Tuning a minibinder against HutD

The target is HutD from Micrococcaceae, with the sequence: MRLVLRAGSHREVADGALEVAASPDTPRRERWQWDIRVFEAATAPNGSQRKGVPVSANLGRGDGSASRIEVRADAELVRPEIQVRSVGTGFDVKRELQEVVAVIVGSGSALAEGRHRLRELDALILEGDDPYFLRMEPGPDFDATVAVIRLKGTGSIGWVP

The starting binder has 63 residues: RRRRDHNYVLVVARVLLDRNGRPERVIYYLYLEDGIWTLEYRANGYQIERFSDDPRELLAVIA

Predicted structure:
């Protein structure tokens, strides 16, 4: 099974930031683990620092601007990684056990397994019993760029109903 | 959000808790297009599409 979160429904959570996904995304009785946010332009939250270990990368957009992708995680629970790359002629997304992988399109479009089109800021998420190997292919323009986010946890990472 | 027209095989409503612990009515739409089974719904502020070659995997999400 594959999960796609469409860009038009990402939640605005701070000064122009869009929250792509978070764990937990349910009632706040559980310990926070991680979140993935997109900052439009170079806007950063004013000196208010949230806890957790941030990693970030710049993701080129279709209009030539860049967005900053930020992944924050509780380092006791989750180790985040980000790689920005071109889709090129295609590449393989590999996922380890107890690892969540998110793929976010910055510019162009891409096809997950040659079937599921991802457009700008759409997110593909692989977790649990989802494939450990997934082919990403270019859209018709062959100019797609993506952020590949890895969340390496010691426990189950459940976040979407 | 604006829904698309599809030939829905199944439409099911559930009550789930949202991120604030409040009841949320979630409507699941199941359809087959171009050989791909899709479960589409909105929950917890997300617009969600799940894809599978086996519709039973998608039905398990509802159950």
């Amino acid at each position: 099974m594959r999960l796609v979160l469409r860009a038009g429904s990402h939640r605005e959570v701070a000064d122009g930031a869009l929250e792509v996904a978070a764990s937990p995304d349910t009632p706040r009785r559980e310990r926070w683990q991680w979140d993935i946010r997109v900052f439009e332009a170079a806007t950063a939250p004013n000196g208010s620092q949230r806890k957790g270990v941030p990693v970030s990368a710049n993701l080129g957009r279709g209009d030539g601007s860049a967005s900053r992708i930020e992944v924050r995680a509780d380092a006791e629970l989750v180790r985040p990684e980000i790689q920005v790359r071109s889709v090129g002629t295609g590449f393989d997304v590999k996922r380890e056990l107890q690892e969540v992988v998110a793929v976010i399109v910055g510019s162009g479009s891409a096809l997950a397994e040659g079937r599921h089109r991802l457009r700008e800021l759409d997110a593909l998420i692989l977790e649990g019993d989802d494939p450990y190997f997934l082919r990403m292919e270019p859209g018709p323009d062959f100019d797609a760029t993506v952020a590949v986010i890895r969340l390496k946890g010691t426990g189950s990472i459940g976040w979407v109903p | 959000r604006r829904r698309r027209d599809h030939n829905y095989v199944l439409v099911v409503a559930r009550v789930l808790l949202d991120r604030n612990g409040r009841p949320e009515r979630v409507i699941y739409y199941l359809y087959l297009e171009d050989g791909i089974w899709t479960l589409e719904y909105r929950a917890n502020g997300y617009q969600i599409e799940r894809f599978s070659d086996d519709p039973r995997e998608l039905l398990a999400v509802i159950a």

None of these binders has been made or tested, and all structures and binding effects are predictions.

The first variant combines Y46L and E49K in the binder's fourth strand, and is expected to form a much weaker complex than the starting design, which serves as the baseline. In that design, binder Tyr46 rests against target Leu5 and Trp159, while binder Glu49 pairs its backbone with target Val4 and forms a salt bridge with target Arg6. The variant cannot be placed reliably on HutD. Losing an aromatic surface and bringing a positive charge up to an arginine are both plausible causes.

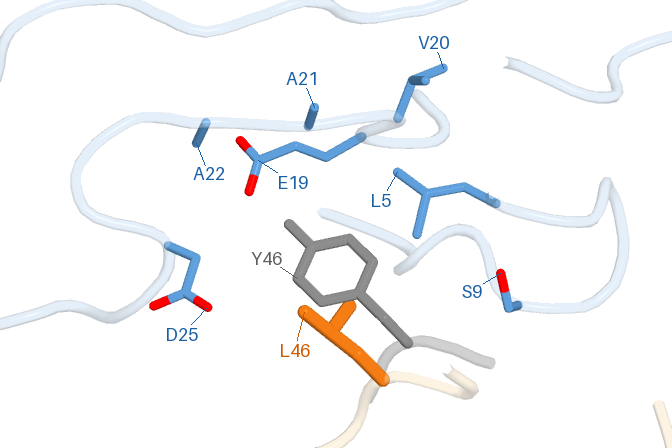
Y46L, with the old side chain in gray, the new one in orange and target residues, including Leu5, Ser9 and Val20, in blue. Only one of the repeated predictions is pictured each time, with dashes for its possible hydrogen bonds; the text goes by what most predictions agree on, which may be fewer bonds.

According to the model, R42K in the third strand probably leaves recognition of the target intact. Binder Arg42 only grazes target Ser9, and the lysine makes no lasting contact. The exchange keeps the positive charge at a peripheral site, which may be why it is tolerated. A mutation is kept only if it improves on the baseline, so this one is dropped.

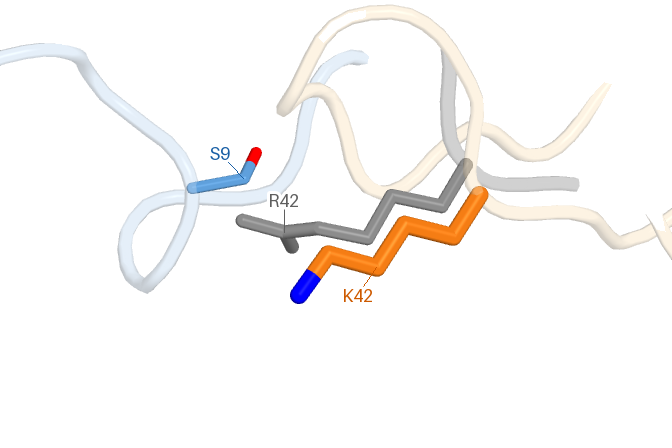
R42K beside target Ser9.

The F51E variant, altered in the fourth strand, is predicted to bind less well. Binder Phe51 makes a backbone hydrogen bond with target Arg2 and lays its ring against target Val4 and His116. With glutamate, no dependable binding arrangement emerges. A carboxylate is costly to remove from water and is probably a poor substitute for the ring.

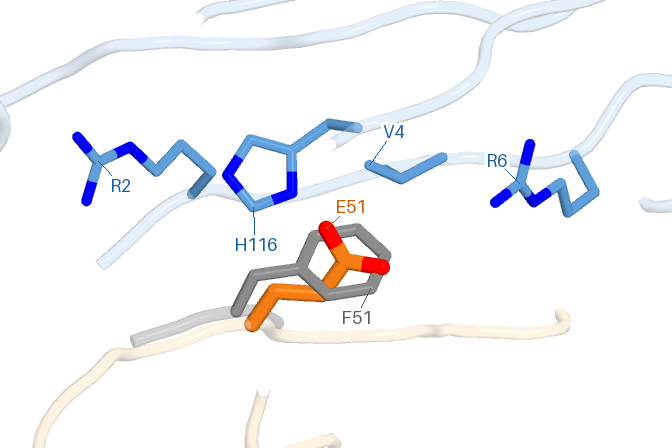
F51E among target Arg2, Val4, Arg6 and His116.

D18V, in the first strand, is expected to weaken the complex. Binder Asp18 has no steady contact with HutD, and the variant's placement is uncertain, so the contacts do not explain the loss. An effect on the binder's own fold is one possibility.

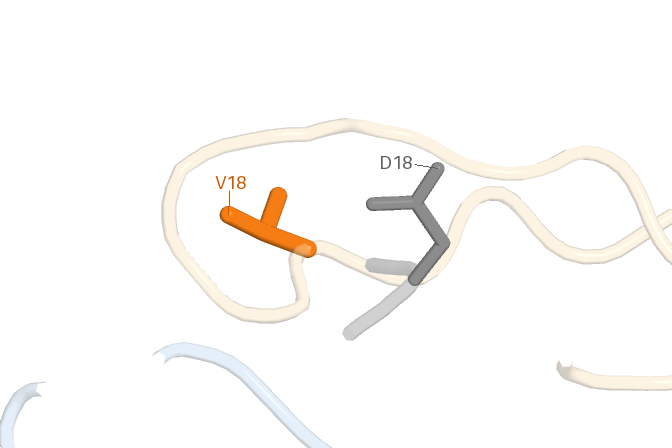
D18V laid onto the baseline's pose, with no target residue near enough to draw.

In the model, L58R in the binder's helix probably impairs recognition severely. Binder Leu58 lies against target Met1, as do binder Arg50 and Val61. The variant has no trustworthy position on the target, suggesting that a charged side chain cannot replace leucine's nonpolar contact with the methionine.

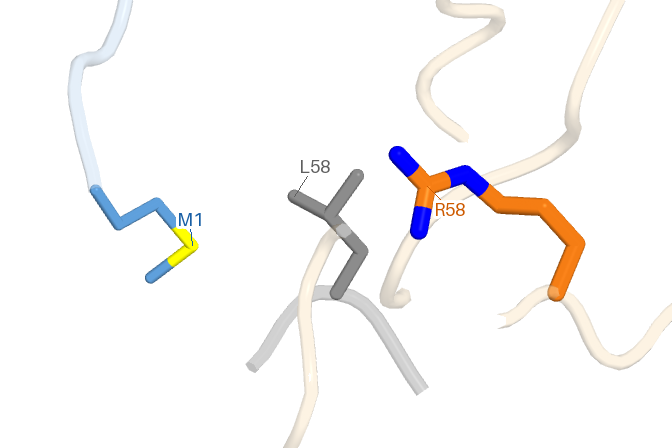
L58R laid onto the baseline's pose, beside target Met1.

With N44V in a loop and E57R in the helix, predicted binding is far worse. Binder Asn44 hydrogen-bonds to target Asp25 and, through its backbone, to target Arg11, whereas binder Glu57 merely brushes target Met1. The new complex is too uncertain to interpret. Valine removes a polar group and arginine reverses a charge, and either could be responsible.

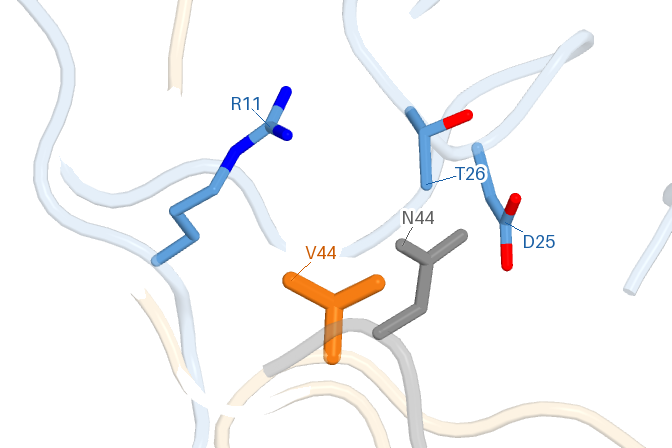
N44V near target Arg11, Asp25 and Thr26.

Y41F in the third strand and I48M in the fourth are together expected to leave the strength of the complex about unchanged. Binder Tyr41 hydrogen-bonds to the backbone of target Pro161, while Phe41, lacking the hydroxyl, holds no steady contact. Binder Met48 settles against target Leu3, Leu5 and Pro161, where isoleucine made only glancing contacts. Elsewhere, binder Glu49 engages target His116 as binder Ile36 leaves it, and the backbone of binder Gly35 bonds to target Arg115. Gains and losses may cancel, and neither mutation is kept.

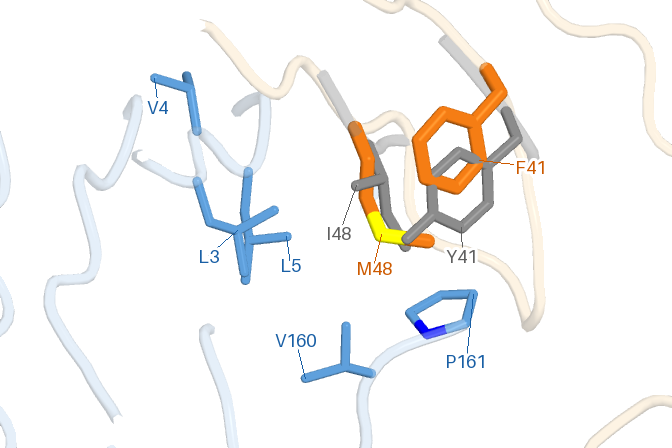
I48M and Y41F with target Leu3, Val4, Leu5, Val160 and Pro161.

The model indicates that N44Q probably preserves recognition. Binder Asn44 gives up its hydrogen bonds to target Arg11 and Asp25, and the longer glutamine leans on target Pro161 instead. Those bonds therefore seem replaceable. The starting design remains the baseline.

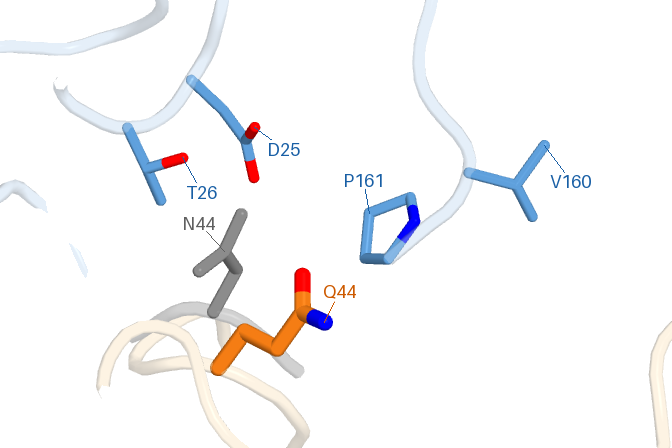
N44Q with target Asp25, Thr26, Val160 and Pro161.

The variant carrying T38V and A43F, both in the third strand, is predicted to bind far better. Binder Thr38 had no stable partner, but Val38 sits against target His116, which binder Ile36 no longer packs against. Binder Phe43, like the alanine, only skims target Pro161, though it also reaches Val160. Binder Tyr41 now rests on that proline, and hydrogen bonds appear from binder Gly35 to target Arg115 and from binder Glu49 to target His116.

Both hydrogen bonds also arose with Y41F and I48M without a net benefit, so the added nonpolar packing is the more attractive explanation. Neither mutation can be credited alone, and both enter the new baseline.

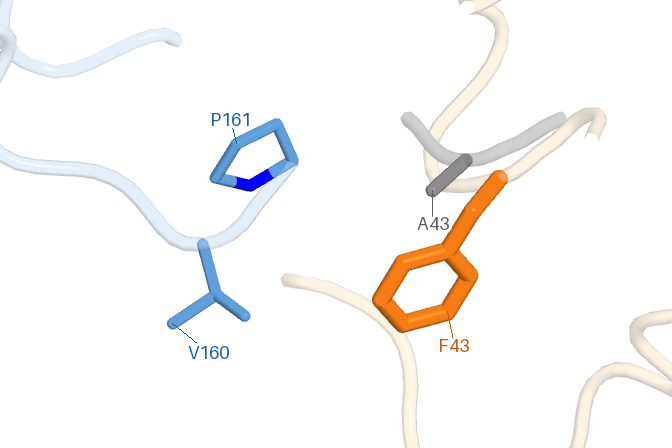
A43F beside target Val160 and Pro161.

The loop mutations D34Q and G35L are expected to weaken this complex greatly. Binder Asp34 lightly touches target Arg115, to which the backbone of binder Gly35 is hydrogen-bonded. The variant finds no convincing fit. Glycine permits backbone angles that leucine disfavors, so the loop may be distorted, although removing a negative charge near the arginine could also matter.

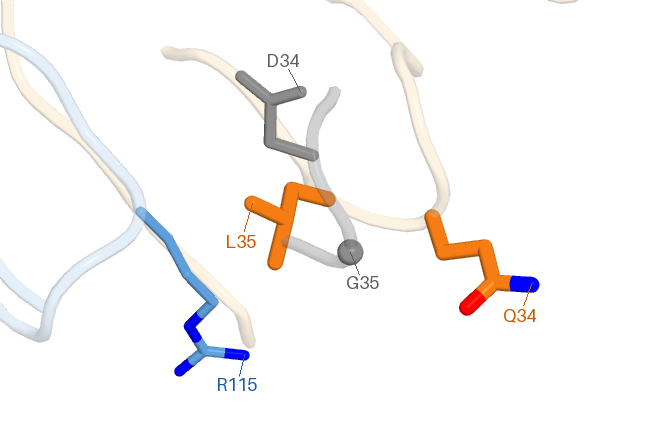
G35L and D34Q laid onto the baseline's pose, near target Arg115.

As modelled, Q47K and F51Y in the fourth strand probably impair recognition sharply. Binder Gln47 lies along target Arg6, pairs with its backbone and also bonds to target Ser9. Binder Phe51 is now surrounded by target Arg2, Val4, Ala112, His116 and Leu124. The variant's contacts cannot be assigned with confidence. The lysine may be repelled by target Arg6, or the tyrosine hydroxyl may fit badly in this partly nonpolar pocket.

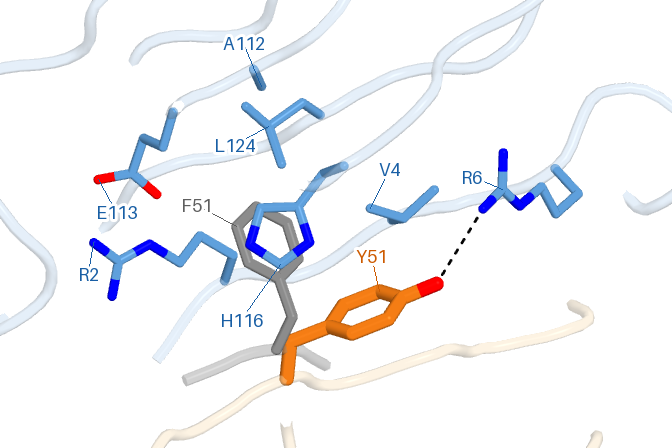
F51Y among target residues including Arg2, Val4, Ala112, His116 and Leu124.

Combining R19M in a loop with V38L in the third strand gives much poorer predicted binding. Binder Arg19 sits near the like charge of target Arg11, but forms a salt bridge with target Asp25 and a hydrogen bond to its backbone. Methionine keeps only the packing against target Thr26. Binder Leu38 still meets target His116, and binder Asn44 and Tyr46 gain contacts with target Arg11. The lost bonds to the aspartate may outweigh the relief from repulsion, but a poorer fit of leucine cannot be excluded.

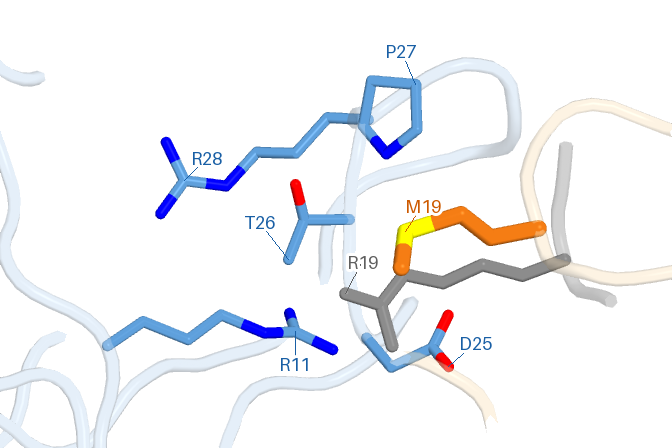
R19M with target Arg11, Asp25, Thr26, Pro27 and Arg28.

N20R, at the next loop position, is expected to leave the complex about as strong as before. Binder Asn20 scarcely reaches target Thr26 and Arg28, and the arginine finds no regular partner. The position appears to contribute little, and the baseline stands.

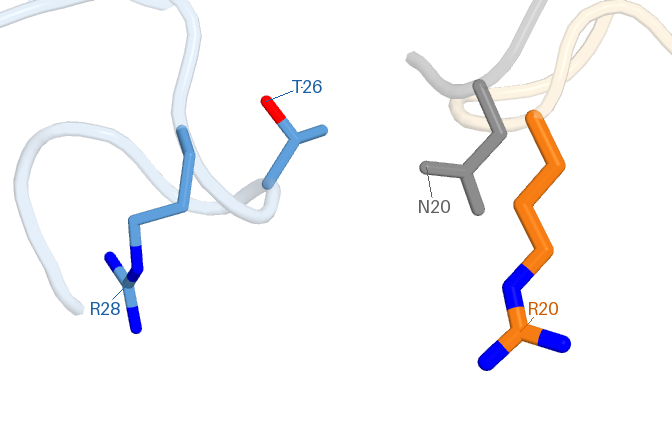
N20R near target Thr26 and Arg28.

By the model's estimate, F51M probably impairs recognition markedly. Binder Met51 retains the backbone bond to target Arg2 and the packing against target Arg2, Val4 and His116, but loses Ala112 and Leu124. Binder Val38 also loses its contact with target His116, and binder Tyr41 its hold on target Pro161. A flexible chain apparently fills the pocket less well than the ring, with effects that spread to the neighboring strand.

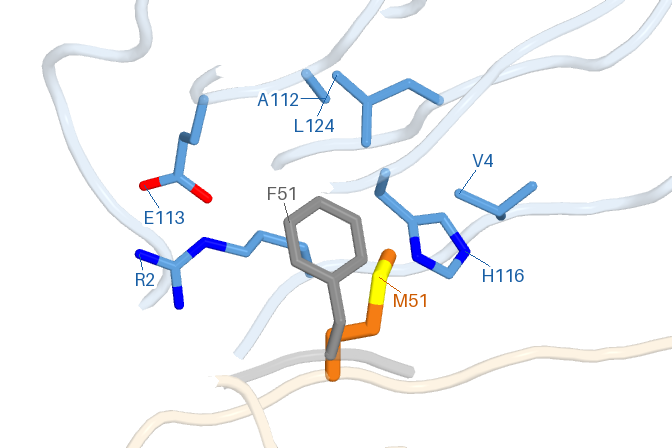
F51M among target Arg2, Val4, Ala112, Glu113, His116 and Leu124.

The D53E variant, changed in the loop after the fourth strand, is predicted to bind much more strongly. Binder Asp53 forms a salt bridge with target Arg115, whereas Glu53 forms one with target Arg2. The extra methylene group plausibly lets the same charge reach a better partner, securing the end of the paired strands. The gain comes despite the nearby negative charge of target Glu113 and the loss of the bond from binder Gly35 to target Arg115. D53E joins the baseline.

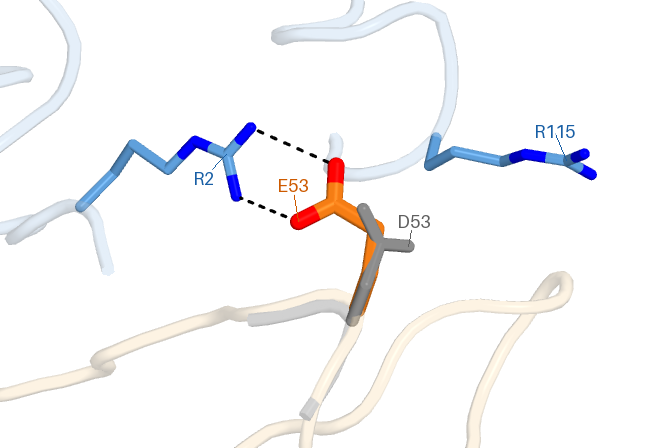
D53E with target Arg2 and Arg115.

E49F, in the fourth strand, is expected to weaken the complex drastically. Besides pairing its backbone with target Val4, binder Glu49 makes a salt bridge with target Arg6 and a hydrogen bond with target His116. A phenyl ring can supply neither side-chain interaction, and the variant has no well-defined binding mode. Together with the earlier variant containing E49K, this suggests that the site favors an acid.

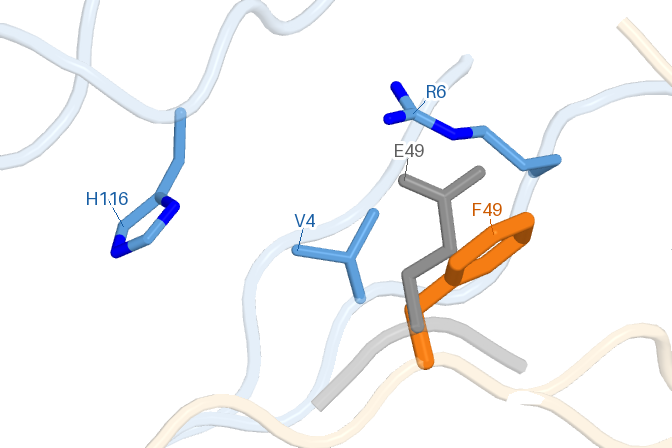
E49F beside target Val4, Arg6 and His116.

The model suggests that G45R in a loop and S52E in the fourth strand together impair recognition heavily. Binder Gly45 has only faint contact with target Ser9, as does binder Ser52 with target Met1 and Arg2. Neither replacement holds a contact, and the binder sits differently on HutD. Small residues may be needed to permit the earlier arrangement, but such light contacts do not reveal which mutation matters.

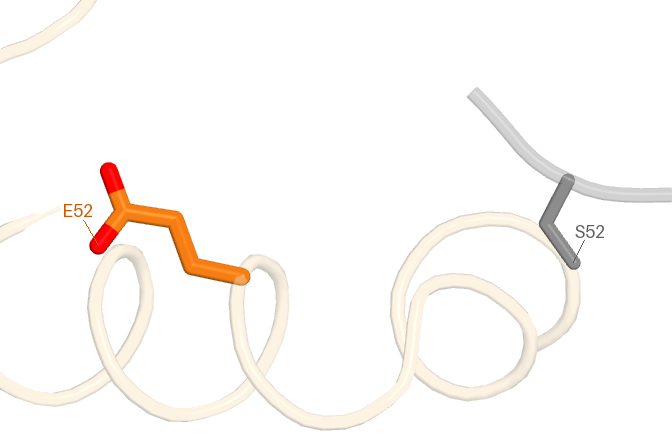
S52E with the old binder laid onto the new pose and no target residue near enough to draw.

With F51L, predicted binding is weaker than the baseline's. Like methionine, binder Leu51 keeps its contacts with target Arg2, Val4 and His116 but no longer packs against Ala112 or Leu124. Binder Gly35 regains its bond to target Arg115, while binder Glu57 loses one to the backbone of target Met1. Hydrophobicity alone seems insufficient here without the size and shape of the ring.

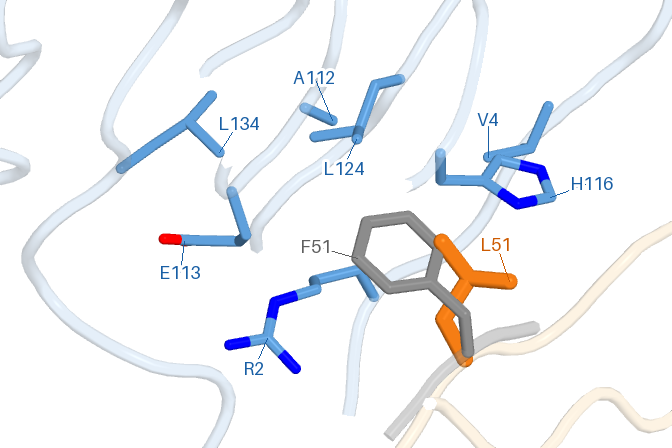
F51L among target residues including Arg2, Val4, Ala112, His116 and Leu124.

The best design overall carries T38V, A43F and D53E. Its interface is modelled with confidence, and it is predicted to bind far better than the starting design.

Its sequence is: RRRRDHNYVLVVARVLLDRNGRPERVIYYLYLEDGIWVLEYRFNGYQIERFSEDPRELLAVIA

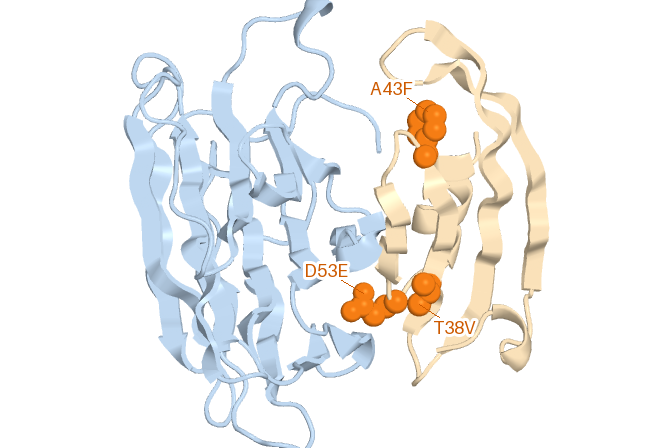
The whole final complex, with the target in pale blue, the binder in pale orange and the side chains from T38V, A43F and D53E as orange spheres.

The predictions favor a binder whose fourth strand pairs with the N-terminal strand of HutD, with binder Gln47, Glu49 and Phe51 bonding to the backbones of target Arg6, Val4 and Arg2. Position 51 does best with phenylalanine, which reaches target Ala112 and Leu124 where methionine and leucine fall short. Glutamates at binder positions 49 and 53 complement target Arg6 and Arg2, and at 53 length appears to matter even when the charge is the same.

Around this strand, the predictions favor nonpolar and aromatic packing: binder Tyr46 on target Leu5 and Trp159, binder Leu58 and Val61 on target Met1, and the jointly introduced Val38 and Phe43 on target His116 and Pro161. Binder positions 20, 42 and 44 tolerate the polar replacements tried. The changes to avoid are a charge at 51 or 58, loss of the acid at 49, and valine at 18. On the less certain evidence of paired mutations, it is also prudent to keep binder Arg19 and the small residues at 35, 45 and 52.